Recognition of a cadherin domain of Fat 4 by a minibinder

The edge of a β-sheet poses a double chemical problem. Its exposed backbone offers hydrogen bonds only to a partner in the proper register, and the side chains around it form a mosaic of nonpolar and polar groups that the same partner must accommodate. Here the edge belongs to a cadherin domain of human protocadherin Fat 4, and the partner is a 90-residue minibinder. All structures and effects on binding are computed rather than measured, and rest on how a predicted interface is judged.

Target sequence: SRPVYSFDIPEDTIPGSLVAAILATDDDSGVNGEITYIVNEDDEDGIFFLNPITGVFNLTRLLDYEVQQYYILTVRAEDGGGQFTTIRVYFNILDVNDNPPIF

Starting binder sequence: GPPHIEPLVNFGSGNYTAEDLIAVIRHMADQVIVHIRSTEADGHERILREMLRLFDAIREQAKNLPGYEKVLAAQREATRRVREAIRAKQ

The predicted pose of the binder on its target:
Amino acid sequence: SRPVYSFDIPEDTIPGSLVAAILATDDDSGVNGEITYIVNEDDEDGIFFLNPITGVFNLTRLLDYEVQQYYILTVRAEDGGGQFTTIRVYFNILDVNDNPPIF
Amino acid sequence: GPPHIEPLVNFGSGNYTAEDLIAVIRHMADQVIVHIRSTEADGHERILREMLRLFDAIREQAKNLPGYEKVLAAQREATRRVREAIRAKQ
């Protein structure tokens, strides 16, 4: 199955904030840095921006834990030769209103 | 072969080290340099400014970490490398 990576984001995170960074490398490339990061458009609309050059995710609008508690994105990293790898990225939204402790 | 992807930093968790952040900084610089080398000079200063804005955000996350000075050094070196790539393109 496809690898899955989880990242936690407090619901009071301010738009523009960094939320995650991923790294794609290509052992066989003569141009090691020719990686493009792509989010599948069929996934969540526009709340997370993935920089296609750096692999860094930013939040683009306010989160509301009571509306949506998590987001799942399909992310692809393509090399200069057109080969690619796909992963799933989970963003878990953390409730900041003092949830009861979990024991 | 196809590229290998791994998670590098979970900013929301706070469970990362200065070395994790240094890896992010180096990767960002490497990708920006490849982009500069493969494109025309138009817009390269904007890309540098965007990278520096991300570096500011990373520095705020790192200010209480053991190894904070190493993060600062990595940012300075990354900035130097990107500026050299821009100059070489001109």

In the starting complex, the binder's strand, H4 to N10, pairs with the target backbone at A21, L23 and T25. The binder's first helix lies across target L23, I35 and I53, and its second helix reaches target L18. Each step makes one replacement in the template, meaning the best design so far.

The first step is V9F, in the binder's strand, where valine pairs with target A21 through the backbone. Predicted affinity for the target worsens, and valine stays. Phenylalanine keeps the hydrogen bond but adds no contact, and binder V24 loses touch with target A21. The larger ring may disturb the seating of the neighboring helix.

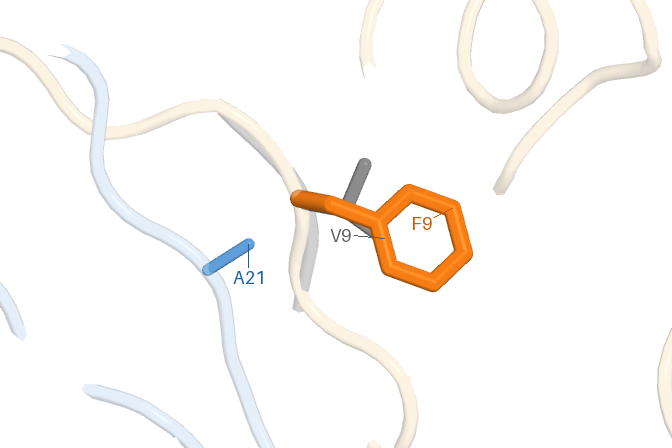
V9F beside target A21, with the old side chain in gray, the new one in orange and the target in blue. These views use one predicted model apiece and draw its polar contacts as dashes; the discussion ignores those that don't recur across predictions.

Q31N shortens a glutamine in the first helix that rests against target I35 and I53. Modelling suggests that recognition is essentially unaffected, so the template is unchanged. Asparagine leaves I35 but still touches I53 and forms a hydrogen bond to its backbone, apparently an even exchange.

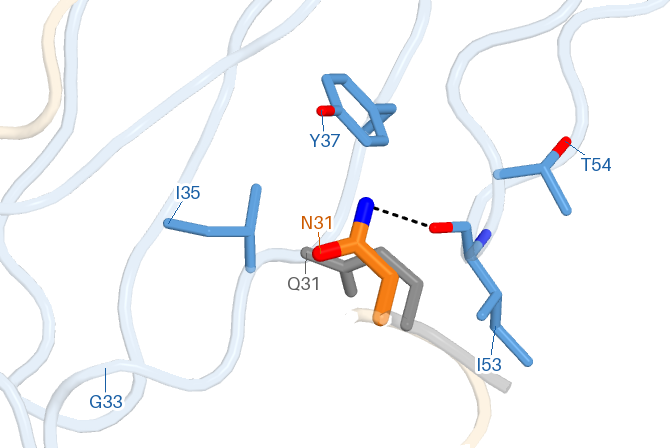
Q31N among target G33, I35, Y37, I53 and T54.

H4K replaces the histidine at the start of the strand, whose backbone pairs with target T25. The variant is at parity in predicted affinity and is not adopted. Lysine makes the same main-chain bond, which probably depends little on the side chain attached.

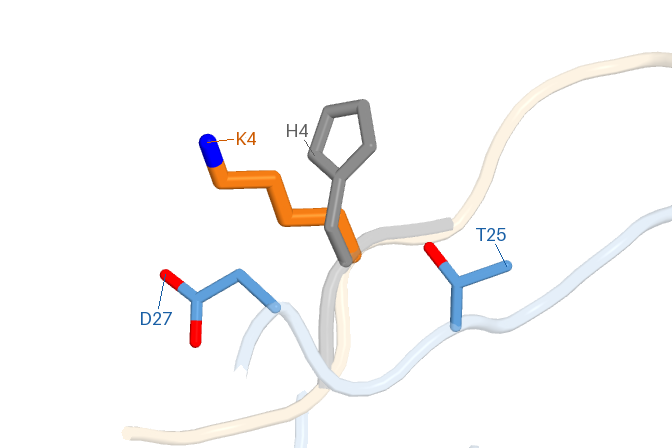
H4K near target T25 and D27.

P3H alters the binder's opening loop, where proline lies against target I35, A77, D79 and F84 and makes a backbone hydrogen bond to T85. Predicted affinity is maintained, and the template keeps proline. Histidine gives up those contacts and pairs with the backbone of target T25. Meanwhile binder G1 bonds to target Q83, and binder P2 moves from Q83 to target I35 and E78. The loop seems able to compensate by rearranging.

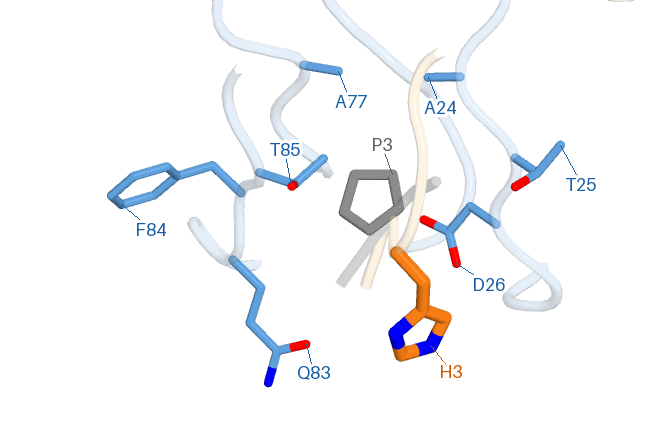
P3H with target A24, T25, D26, A77, Q83, F84 and T85.

Q31K puts a positive charge in place of the helix glutamine that touches target I35 and I53. The calculation suggests that this hinders recognition, and the replacement is set aside. Lysine retains I53 and bonds to the backbone of target A24, but loses I35. Since asparagine loses I35 without penalty, the likelier cost is holding a charge near nonpolar side chains.

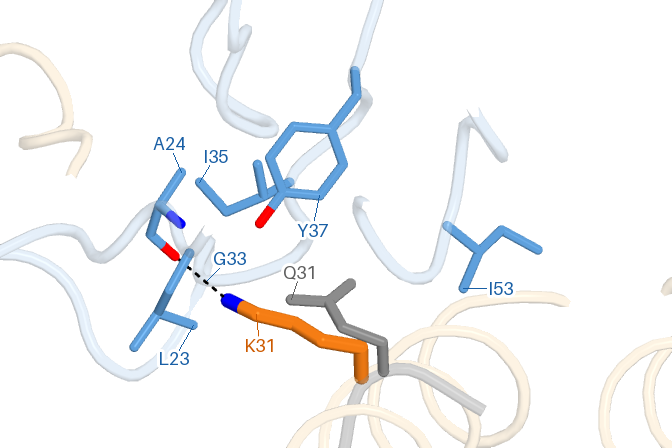
Q31K among target L23, A24, G33, I35, Y37 and I53.

N10M changes the end of the strand, where asparagine contacts target F7 and hydrogen-bonds to the backbone of D8. The variant shows a predicted loss of affinity, so asparagine remains. Methionine keeps F7 but cannot make the polar bond, and binder L8 parts from target I22. A new bond from binder Q61 to the backbone of target L18 apparently does not repay these losses along the strand.

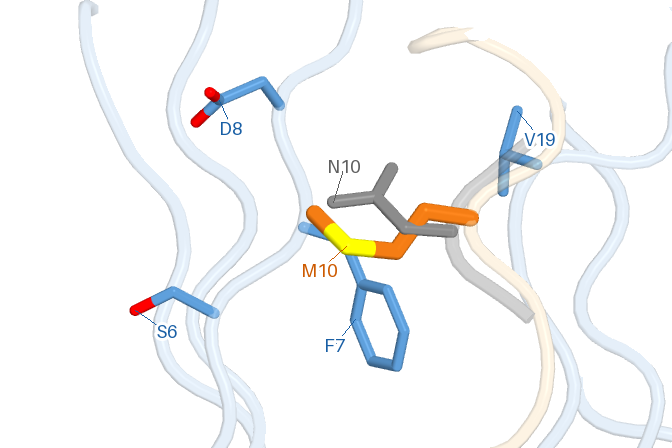
N10M with target S6, F7, D8 and V19.

L54E introduces a carboxylate into the second helix, where leucine only grazes target L18, T54 and N58. Predicted affinity improves, and this variant becomes the template. Glutamate hydrogen-bonds to target N51 and T54 while lying against L18, N51 and V56. Binder V32 also meets target I53, and binder Q61 bonds to the backbone of target L18. The likely explanation is that glutamate suits a mixed patch, offering acceptors to an amide and a hydroxyl, and methylene groups to their nonpolar neighbors.

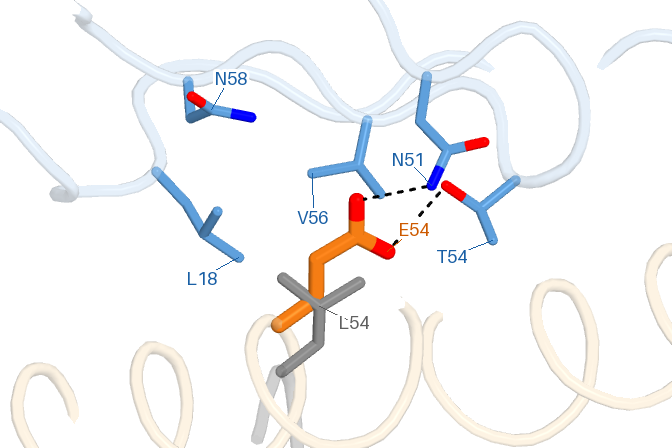
L54E among target L18, N51, T54, V56 and N58.

Q31N is now made in the template carrying E54, where the glutamine touches target I53. Modelling again suggests no appreciable effect on recognition, and glutamine is retained. Asparagine bonds to the backbones of target I35 and I53. Binder E54 settles against target T54, while binder P3 loses target A77, and these small shifts appear to cancel.

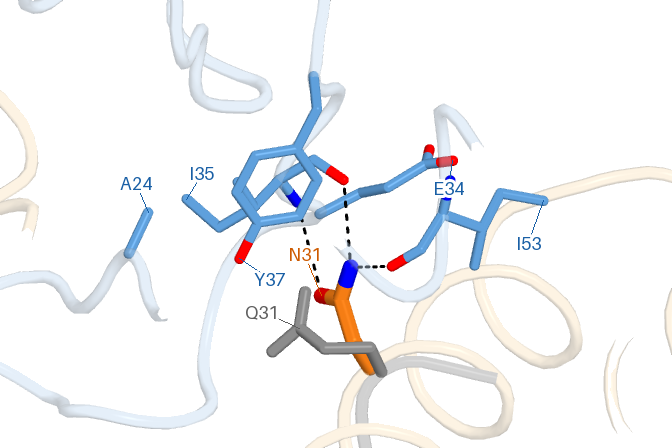
Q31N with target A24, E34, I35, Y37 and I53.

H4R places arginine at the strand position where histidine pairs with the backbone of target T25. The result is parity in predicted affinity, and the template stands. The pairing persists, although binder I5 loses contact with target A24. Like lysine, arginine finds no side-chain partner, which probably explains why its charge brings nothing.

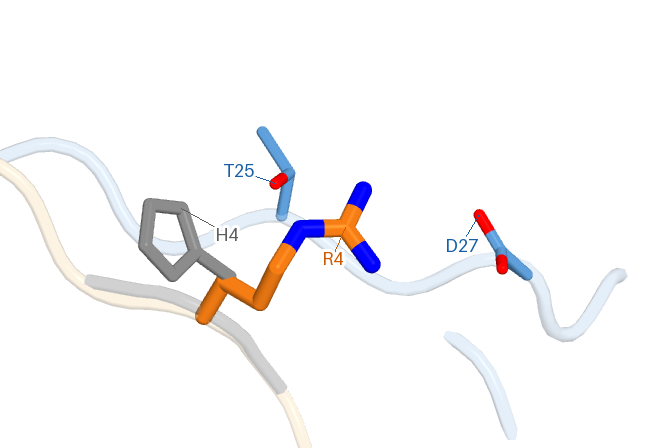
H4R near target T25 and D27.

I58F enlarges an isoleucine in the second helix that leans on target L18. Computed affinity worsens, and isoleucine is kept. Phenylalanine touches the same leucine, so the contacts do not explain the result. A rigid ring may simply fit this space less well than a branched chain.

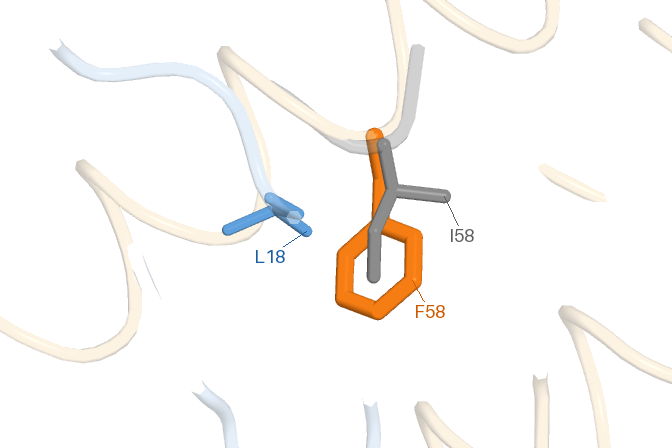
I58F beside target L18.

S13F lies in the loop after the binder's strand, where serine makes only glancing contact with target D8. The model suggests that the replacement hinders recognition, and it is dropped. The ring reaches target P10 and L94, but binder N10 loses its hydrogen bond to the backbone of target D8. The added nonpolar contact may come at the price of displacing the end of the strand.

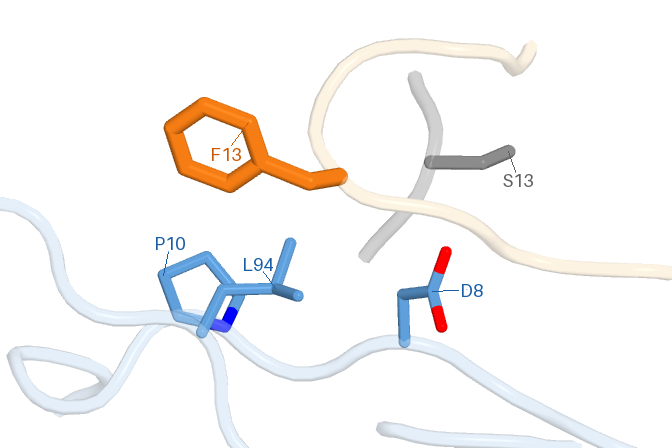
S13F with target D8, P10 and L94.

M28S shortens a methionine in the first helix that lies on target T54 and V56. The variant gives a predicted gain in affinity and becomes the template, carrying E54 with it. Serine still touches T54. Binder E54 now also rests against that threonine, and binder Q31 bonds to the backbone of target G33, although binder I5 loses target A24 and binder Q61 loses its bond to target L18. Removing bulk plausibly lets the helices sit more comfortably on a patch that methionine had shared with the glutamate.

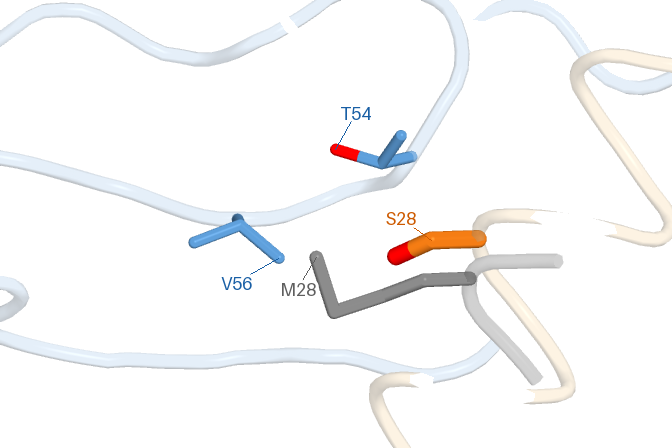
M28S beside target T54 and V56.

H4K returns in this new template, where histidine still pairs with the backbone of target T25. Predicted affinity is maintained, and histidine stays. Lysine preserves the pairing and changes no other contact, consistent with a position that contributes through its main chain.

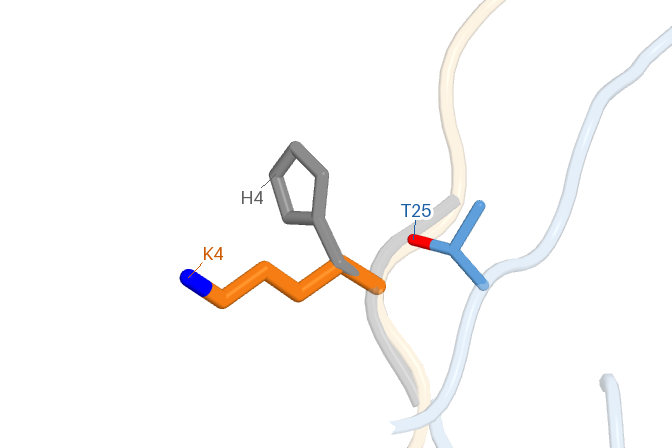
H4K beside target T25.

I5V removes one carbon from a strand isoleucine that sits among target I22, A77, T85 and I87, with its backbone bonded to Y5. The calculation suggests that recognition is about the same, and the template keeps isoleucine. Valine holds the bond to Y5 and the contacts with T85 and I87, trading I22 and A77 for A24. Binder P3 also loses target A77. The pocket seems to accept either branched hydrocarbon.

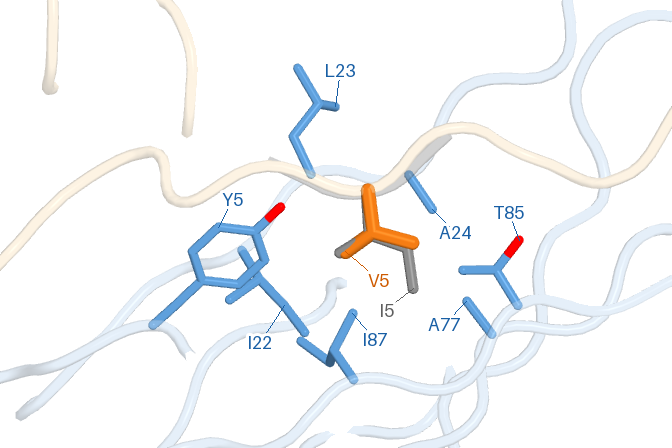
I5V among target Y5, I22, L23, A24, A77, T85 and I87.

Q31M removes the amide of the helix glutamine, which now bonds to the backbones of target G33 and I35 and touches I35 and I53. The variant is predicted to bind on a par with the template and is not carried forward. Methionine lies against both isoleucines without the hydrogen bonds. Those bonds may be worth little more than the cost of taking the amide out of water.

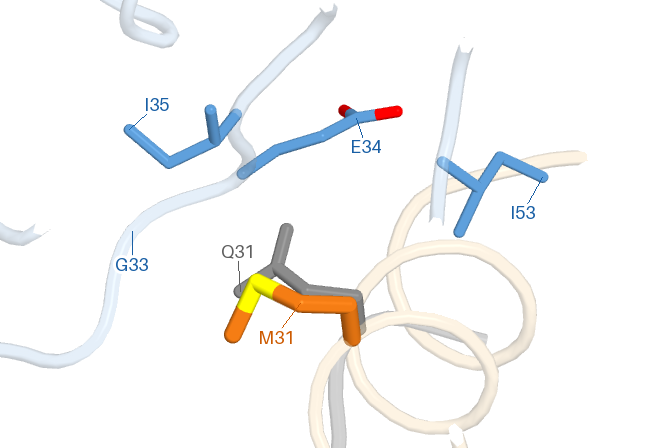
Q31M with target G33, E34, I35 and I53.

I5Q substitutes an amide for the strand isoleucine enclosed by target I22, A77, T85 and I87. Predicted affinity worsens, and the template is unchanged. Glutamine keeps the backbone bond to target Y5, touches A77, T85 and I87, and bonds to the backbones of V75 and T85, but both it and binder L8 lose target I22. Binder Q31 shifts a bond from target G33 to I53, and binder Q61 regains target L18. Given that valine is tolerated, the likely penalty is burial of a polar group in a largely nonpolar pocket.

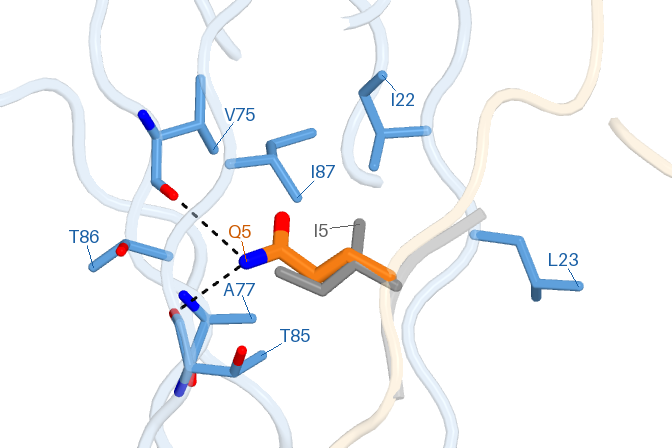
I5Q among target I22, L23, V75, A77, T85, T86 and I87.

P2N replaces a proline in the opening loop that touches target Q83. Modelling suggests little effect on recognition, and proline is retained. Asparagine lies against target F84 and bonds to its backbone, while binder P3 loses target D79. The loop again appears to exchange one set of contacts for another of similar worth.

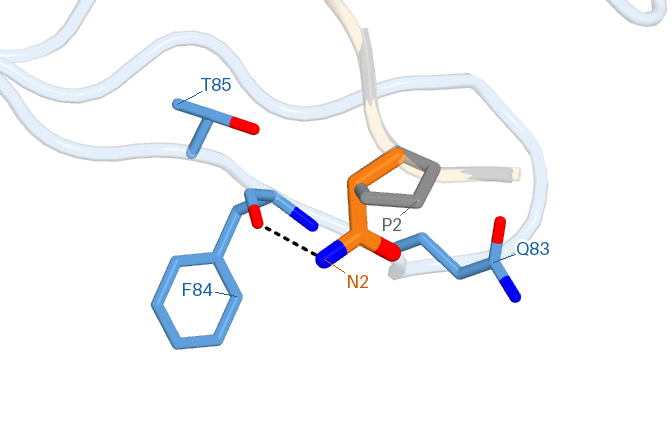
P2N with target Q83, F84 and T85.

The best design overall carries L54E and M28S. It is predicted to bind far better than the starting design, and its interface is modelled with confidence.

Final binder sequence: GPPHIEPLVNFGSGNYTAEDLIAVIRHSADQVIVHIRSTEADGHERILREMLREFDAIREQAKNLPGYEKVLAAQREATRRVREAIRAKQ

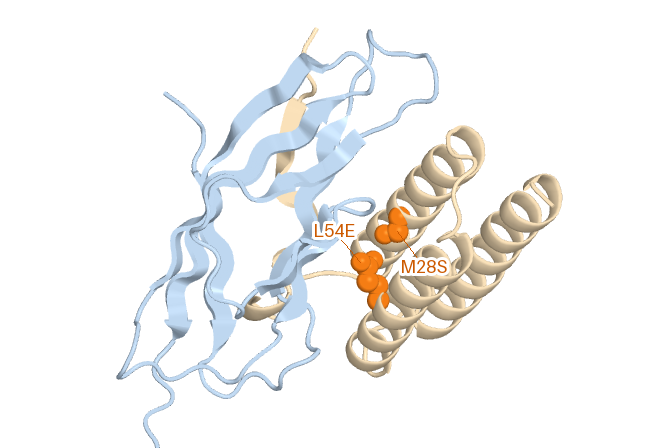
The final complex, with the target in pale blue, the binder in pale orange and the side chains of binder S28 and E54 as orange spheres.

For this target, the predictions favor a binder that extends the sheet, with positions 4, 6, 8, 9 and 11 pairing along the target backbone from T25 to V19. Nonpolar side chains accompany that pairing: binder P7 on target Y5 and F7, binder L8 on target A21 to L23, and binder F11 on target L18 to A20, although none of these is varied here. Binder position 5 is best filled by a branched hydrocarbon, isoleucine or valine. On the helices, the predictions favor glutamate at 54, facing target N51 and T54, and, with that glutamate present, a small serine at 28.

Binder positions 2, 3 and 4 tolerate the replacements tried, and position 31 accepts neutral glutamine, asparagine or methionine. The predictions disfavor lysine at 31, glutamine at 5, methionine in place of asparagine at 10, and phenylalanine at 9, 13 or 58. Added bulk or extra hydrogen bonds do not by themselves raise predicted affinity, and both gains come where the helices meet the mixed polar and nonpolar patch around target T54.